# Mutating a minibinder against flagellar FliJ

The target is the flagellar FliJ protein from Paracoccaceae.

Target sequence: MKDERLARLRQMAEMVLETRSAELARATARRDALREQLTALDRLPPAGADLAASQSWFAFEQWASARRAEINLNLAAREAERLGQLQETRRAFGRSQVLGRLKKV

Starting binder: MRRRTRRERLRRLALDAFEALVEYLSENPDPEENEAVLRIFFRLLRAIADDGRPFRREFREKVSDPALLALLDRLEEEWER

The two are predicted to dock like this:
Amino acid sequence: MKDERLARLRQMAEMVLETRSAELARATARRDALREQLTALDRLPPAGADLAASQSWFAFEQWASARRAEINLNLAAREAERLGQLQETRRAFGRSQVLGRLKKV
Amino acid sequence: MRRRTRRERLRRLALDAFEALVEYLSENPDPEENEAVLRIFFRLLRAIADDGRPFRREFREKVSDPALLALLDRLEEEWER
């Protein structure tokens, strides 16, 4: 027989888990967007290029280096947020699992 | 058509859950399990309530067992830390 006395508590646990999972997904998307920006800054120097092409590449690389530093600082912050949300999601899942097992007598 | 705010629905759900939980705890003989389940309830309540203030007054009205009241006090002290 299902124990209706715990049904509301299980409902609460499911709501929290859904909320935490959605927050984790958004944090992951923000982290991934920064990784894509970092990848987009990767360019090889021109092979056999004339002086103008080399100077243009060096100017880009100077700008890109500063941009990478900015992105990496932001990425570290987003990864810390994501890891925190991952922990909260794991805790919410564990609580749901414990509550789901209480009726198995 | 009646409409309730999300906060009102969450409050009602939490009160209903606690009322049923008190009945469950009064029948369950395992004190360690009872504390674990009630701790889970307060963790879930904190996740639902933004300001962290529980519906403390309303919950206490549903409890007459002195041992359960003492457990509630201990867990609410942990909440406020």
């Amino acid at each position: 027989m299902k124990d209706e006395r715990l049904a509301r508590l299980r409902q609460m646990a499911e709501m929290v888990l859904e909320t935490r999972s959605a927050e984790l997904a958004r944090a992951t998307a923000r982290r991934d967007a920064l990784r894509e920006q970092l990848t987009a800054l990767d360019r090889l120097p021109p092979a056999g290029a004339d002086l103008a092409a080399s100077q243009s590449w060096f100017a880009f690389e100077q700008w890109a280096s500063a941009r990478r530093a900015e992105i990496n600082l932001n990425l570290a912050a987003r990864e810390a947020e994501r890891l925190g949300q991952l922990q909260e999601t794991r805790r919410a899942f564990g609580r749901s699992q414990v509550l789901g097992r209480l009726k198995k007598v | 058509m009646r409409r309730r705010t999300r906060r009102e629905r969450l409050r009602r759900l939490a009160l209903d859950a606690f009322e049923a939980l008190v009945e469950y705890l009064s029948e369950n003989p395992d004190p360690e399990e009872n504390e674990a389940v009630l701790r889970i309830f307060f963790r879930l309540l904190r996740a639902i309530a933004d300001d962290g203030r529980p519906f403390r007054r309303e919950f206490r009205e549903k409890v007459s067992d002195p041992a359960l009241l003492a457990l509630l006090d201990r867990l609410e002290e942990e909440w406020e830390r």

Every structure and binding outcome here is a computational prediction, and none comes from an assay.

## Trial 1: Leu13Glu

When introduced into this binder, Leu13Glu is predicted to impair binding severely. Leu13, on the binder's first helix, rests against the target's Arg8, Gln11, Met12 and Met15. With glutamate there, the binder cannot be placed reliably, plausibly because a charge is costly to bury beside methionines. The starting design remains the baseline.

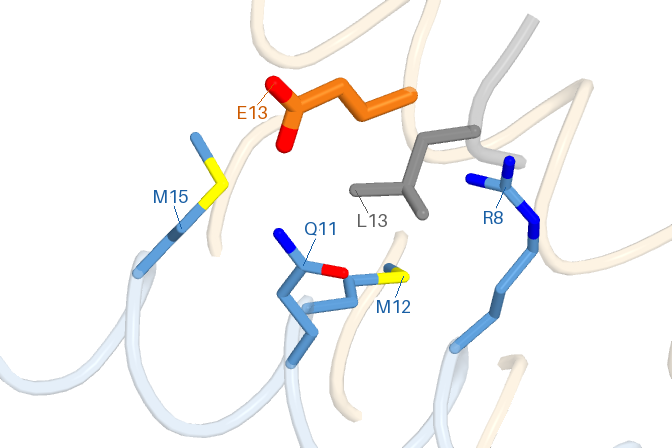
Leu13Glu, with the old side chain gray, the new one orange, and target Arg8, Gln11, Met12 and Met15 blue. Throughout, dashed lines are the polar contacts of just the one model drawn; only those that persist from model to model count as bonds in the text.

## Trial 2: Leu13Lys, Glu27Gly and Leu44Phe

The affinity prediction for Leu13Lys, Glu27Gly and Leu44Phe is a steep decline from the baseline. Besides charging position 13, these mutations remove Glu27's salt bridge to target Arg5 and enlarge Leu44, which reaches from the second helix to target Met12, Ala13, Val16 and Arg95. No dependable complex emerges, and any of the three could be responsible.

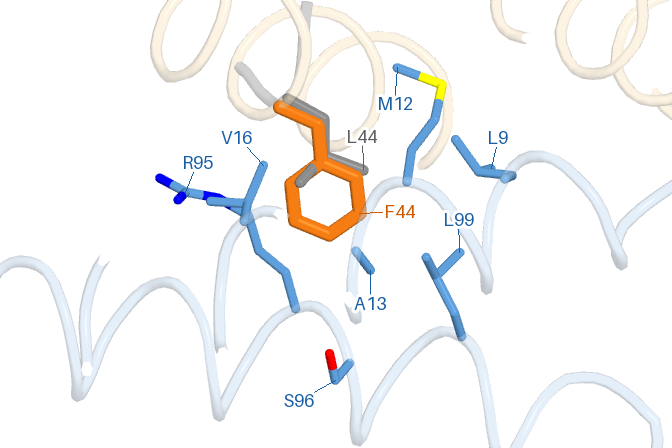
Leu44Phe overlaid on the earlier pose, near target Met12, Ala13, Val16 and Arg95.

## Trial 3: Glu27Ile

Here Glu27Ile raises predicted binding. This first-helix position gives up its salt bridge to target Arg5 and instead nestles against both Arg5 and target Val105. The added nonpolar contact seems to be worth more than the charge pair. Glu27Ile enters the baseline.

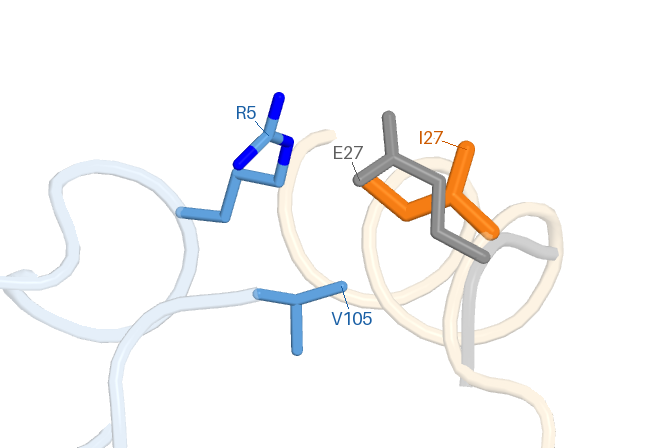
Glu27Ile beside target Arg5 and Val105.

## Trial 4: Leu13Val, Glu23Val and Ile27Val

Leu13Val, Glu23Val and Ile27Val versus the baseline: the predicted advantage goes to the baseline. Val13 reaches target Met12 and Met15 but loses Arg8 and Gln11. Further along the helix, position 23 loses its salt bridge to target Arg5, and position 27 loses target Val105. Valine may simply be too short at these sites.

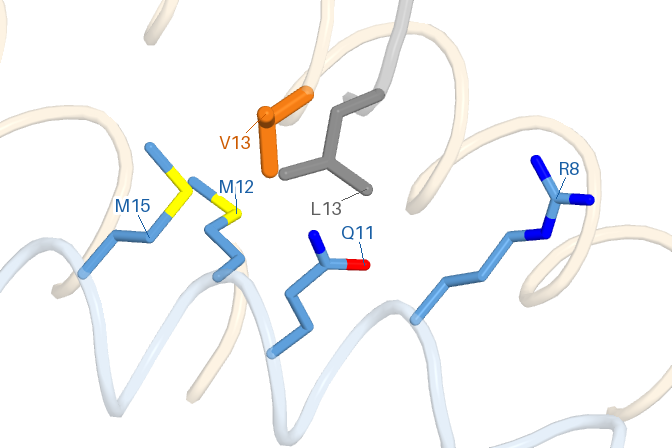
Leu13Val among target Arg8, Gln11, Met12 and Met15.

## Trial 5: Ala20Met and Leu44Tyr

Ala20Met with Leu44Tyr on this target: a large predicted impairment. Binder Ala20 lies against target Arg5, and Leu44 against target Met12, Ala13 and Val16. Both replacements are bulkier and might crowd the interface, but the variant's placement is too uncertain to tell.

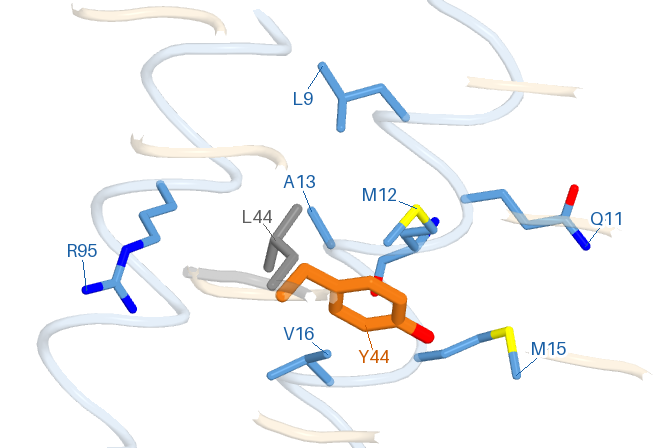
Leu44Tyr superimposed on the earlier pose, near target Met12, Ala13 and Val16.

## Trial 6: Tyr24Arg, Glu33Met and Leu45Phe

Consider Tyr24Arg, Glu33Met and Leu45Phe, which together are expected to worsen binding greatly. In the baseline, Tyr24 covers target Asp3, Arg5, Leu6 and Val105, Glu33 meets target Leu102, and Leu45 grazes target Met12. The variant finds no convincing arrangement. Repulsion between the new arginine and target Arg5 is one possible cause.

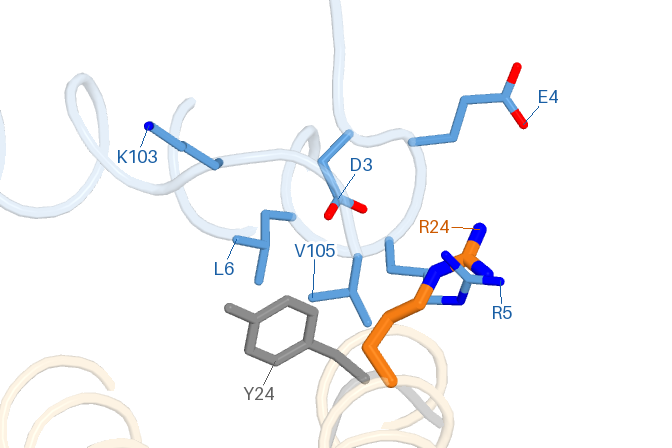
Tyr24Arg laid onto the earlier pose, with target Asp3, Arg5, Leu6 and Val105.

## Trial 7: Leu10His, Ala20Arg and Leu21Tyr

Introduced together, Leu10His, Ala20Arg and Leu21Tyr sharply impair computed binding. On the first helix, Leu10 contacts target Met15, Ala20 contacts target Arg5, and Leu21 only brushes target Arg5, Leu6 and Leu9. Added polarity, positive charge and bulk could each hurt here, and there is no trustworthy complex to help separate them.

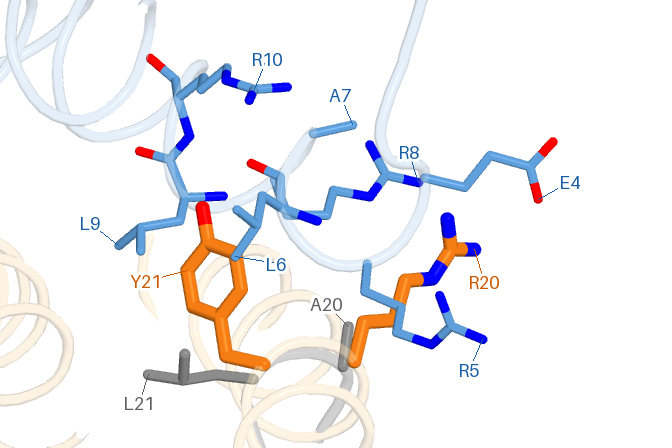
Leu21Tyr and Ala20Arg overlaid on the earlier pose, near target Arg5, Leu6, Arg8 and Leu9.

## Trial 8: Asp16Pro, Phe41Tyr and Leu44Ala

Predicted affinity with Asp16Pro, Phe41Tyr and Leu44Ala falls far below the baseline. Asp16 hardly reaches target Arg8, but proline could distort the first helix. Tyr41 adds a hydroxyl where phenylalanine meets target Leu9 and Met12, and Ala44 removes most of a side chain facing target Met12, Ala13 and Val16. These remain possible causes, since the bound geometry is unresolved.

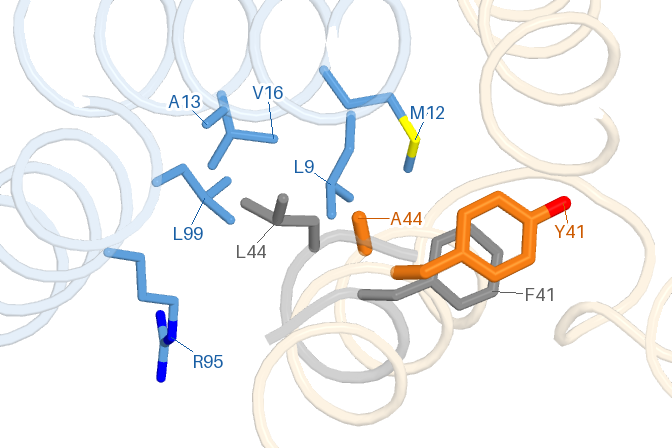
Leu44Ala and Phe41Tyr superimposed on the earlier pose, with target Leu9, Met12, Ala13 and Val16.

## Trial 9: Ile40Ala and Leu44Tyr

Ile40Ala with Leu44Tyr on this target: a major predicted loss. Binder Ile40 fits against target Arg95, Val98 and Leu99. Trimming it may leave a gap, while tyrosine one turn away may overfill leucine's site. The binder no longer settles into a clear position.

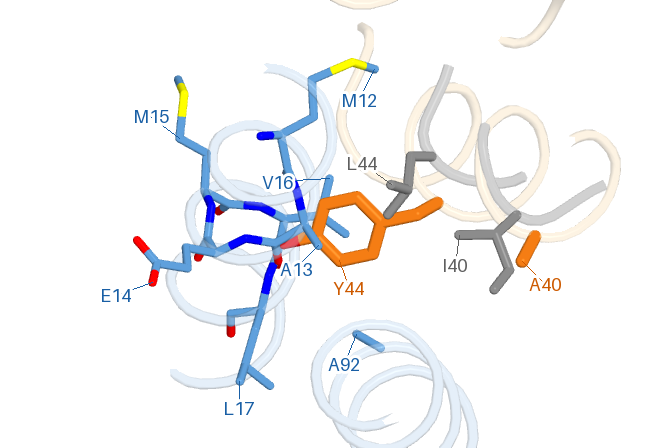
Leu44Tyr and Ile40Ala laid onto the earlier pose, near target Met12, Ala13, Val16 and Ala92.

## Trial 10: Arg43Gly and Ala47Ser

Consider Arg43Gly with Ala47Ser, a pair expected to improve binding. Arg43, on the second helix, presses against target Arg95, so glycine probably relieves a repulsion between positive charges. Position 47 trades contact with target Val16 for a backbone hydrogen bond to target Arg20. Either could account for the gain, and both join the baseline.

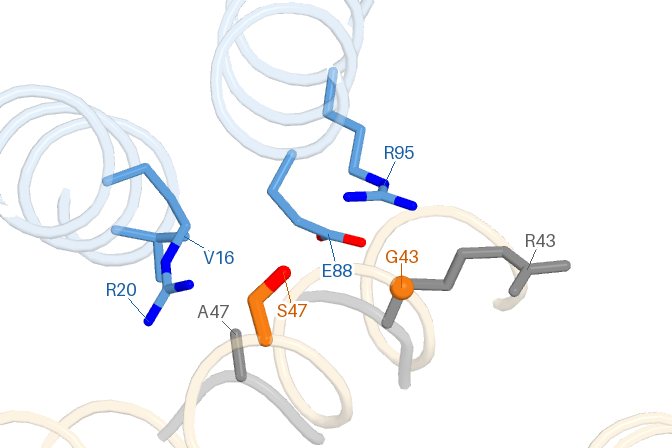
Ala47Ser and Arg43Gly with target Val16, Arg20, Glu88 and Arg95.

## Trial 11: Ala20Asp

When introduced into this binder, Ala20Asp has essentially no effect on predicted binding. Aspartate keeps the contact with target Arg5 and adds a salt bridge to target Arg8. The cost of stripping water from the charges may cancel that attraction. The baseline stays as it is.

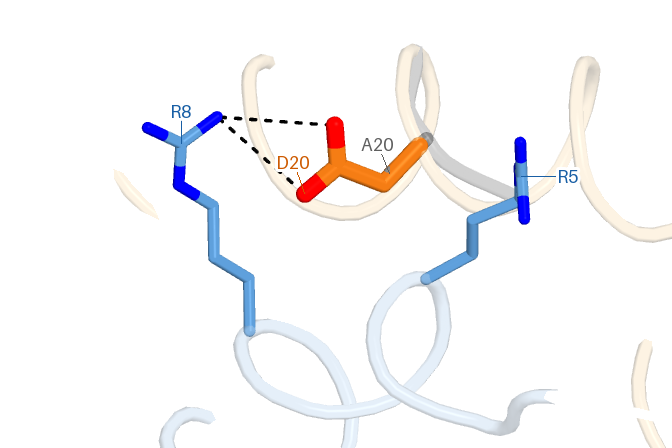
Ala20Asp beside target Arg5 and Arg8.

## Trial 12: Leu13Phe and Ala17Ser

The affinity prediction for Leu13Phe with Ala17Ser is a decline from the baseline. Phe13 touches the same target residues as leucine, while Ser17 keeps target Arg8 but loses Leu9. Elsewhere, binder Glu33 gains a salt bridge to target Lys2, and binder Ile48 meets target Val16. An awkward ring or a misplaced hydroxyl may outweigh those additions.

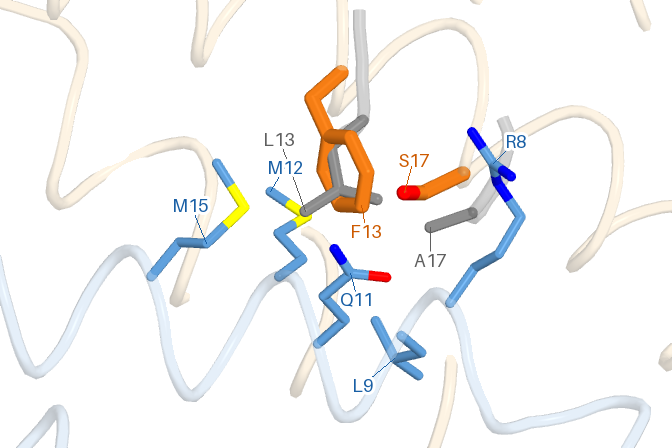
Leu13Phe and Ala17Ser among target Arg8, Leu9, Gln11, Met12 and Met15.

## Trial 13: Leu68Val

Here Leu68Val keeps modelled binding about steady. The position is on the binder's fourth helix, and neither side chain makes lasting contact with the target, which likely explains the result. The mutation is not kept.

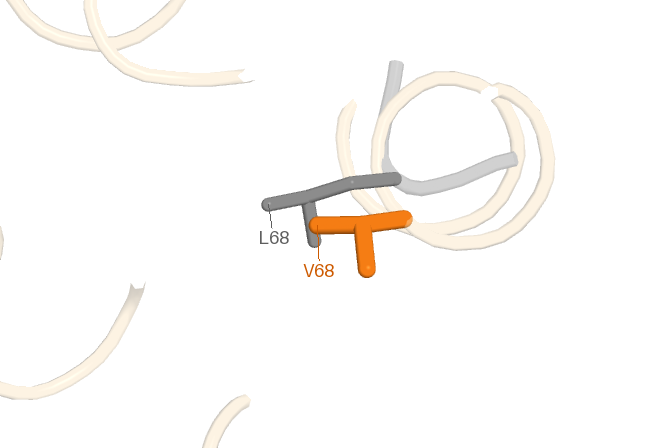
Leu68Val, with no target residue near enough to draw.

## Trial 14: Tyr24Phe

Tyr24Phe versus the baseline: roughly a tie in predicted binding. Both rings lie against target Lys2, Arg5 and Leu6, suggesting that the hydroxyl contributes little. Binder Glu33 and Ile48 again pick up target Lys2 and Val16, respectively, without evident benefit. Tyrosine stays.

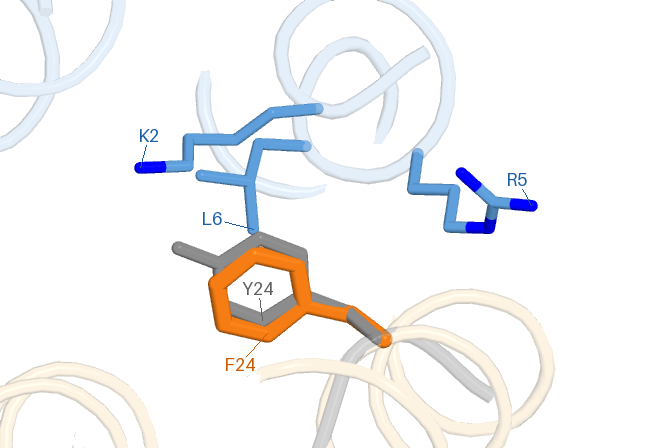
Tyr24Phe against target Lys2, Arg5 and Leu6.

## Trial 15: Ala20Asp, Ile48Ala and Gly52Pro

Ala20Asp, Ile48Ala and Gly52Pro on this target: a predicted improvement. Asp20 again bridges to target Arg8, Ala48 only skims target Val16, and Pro52 sits in a loop without steady target contact. Binder Asp16 gains target Arg8 and Tyr24 gains target Asp3 and Val105, while Leu13 loses target Met15 and Glu23 its salt bridge to target Arg5.

Since Ala20Asp alone ties, the gain probably needs at least one of the other mutations, perhaps through a stiffer loop or a small shift in fit. The contacts do not settle which. All three are carried forward.

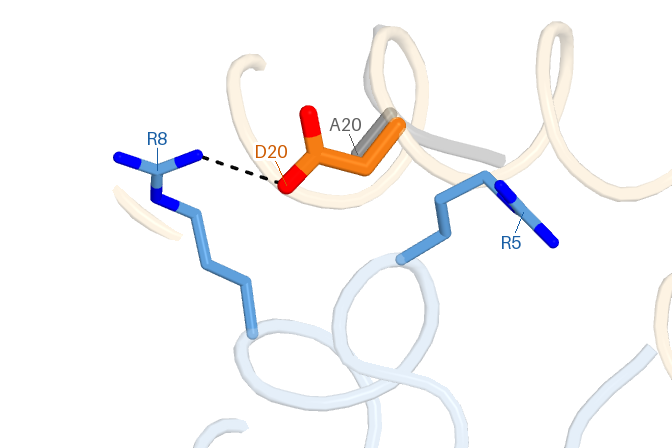
Ala20Asp with target Arg5 and Arg8.

## Trial 16: Ala17Val and Leu44Asp

Consider Ala17Val with Leu44Asp, a pair expected to worsen binding. Val17 adds target Met12, and Asp44 keeps leucine's neighbors while forming a salt bridge to target Arg95. However, binder Tyr24 loses target Asp3, and both Tyr24 and Ile27 lose target Val105. Burying a charge beside target Met12 and Val16 may also cost more than the bridge returns. Neither mutation is kept.

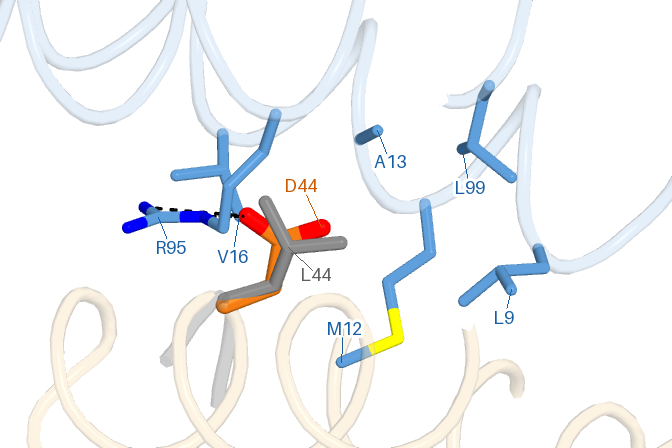
Leu44Asp among target Met12, Ala13, Val16 and Arg95.

## The final design

The best design comes from trial 15 and carries Ala20Asp, Glu27Ile, Arg43Gly, Ala47Ser, Ile48Ala and Gly52Pro. It is predicted to bind far better than the start, with a confidently modelled interface.

Final binder: MRRRTRRERLRRLALDAFEDLVEYLSINPDPEENEAVLRIFFGLLRSAADDPRPFRREFREKVSDPALLALLDRLEEEWER

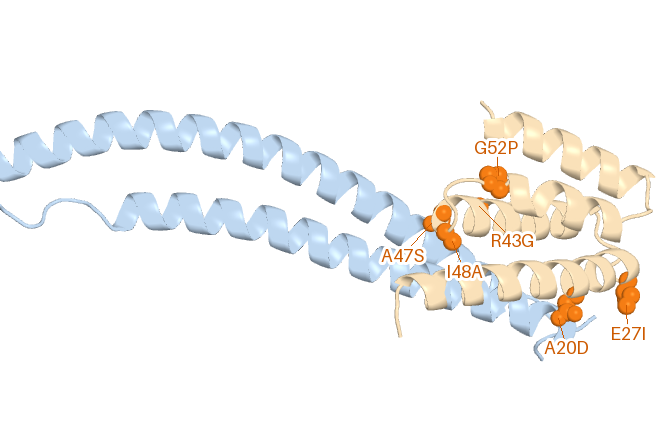
The final complex, with the target pale blue, the binder pale orange and the mutated side chains as orange spheres.

## What this target wants from a binder

The predictions favor a largely nonpolar face across two binder helices. Leu10, Leu13, Ala14, Ala17, Phe41 and Leu44 cover the target helix around Met12, while binder Ile40 meets target Arg95, Val98 and Leu99. Leucine looks best at positions 13 and 44: every variant replacing either fares worse, although only Leu13Glu is tested alone.

Near the target's termini, they favor an aromatic ring at binder position 24 and isoleucine over glutamate at 27. Gly43 with Ser47 suits the region by target Arg95 and Arg20. Asp20 complements target Arg8, but a predicted gain appears only alongside Ala48 and Pro52.

The predictions argue against charges in the nonpolar center, large size changes there, and positive side chains facing the target's arginines, though most of that evidence comes from combined mutations. A new salt bridge alone is no reason to expect stronger binding.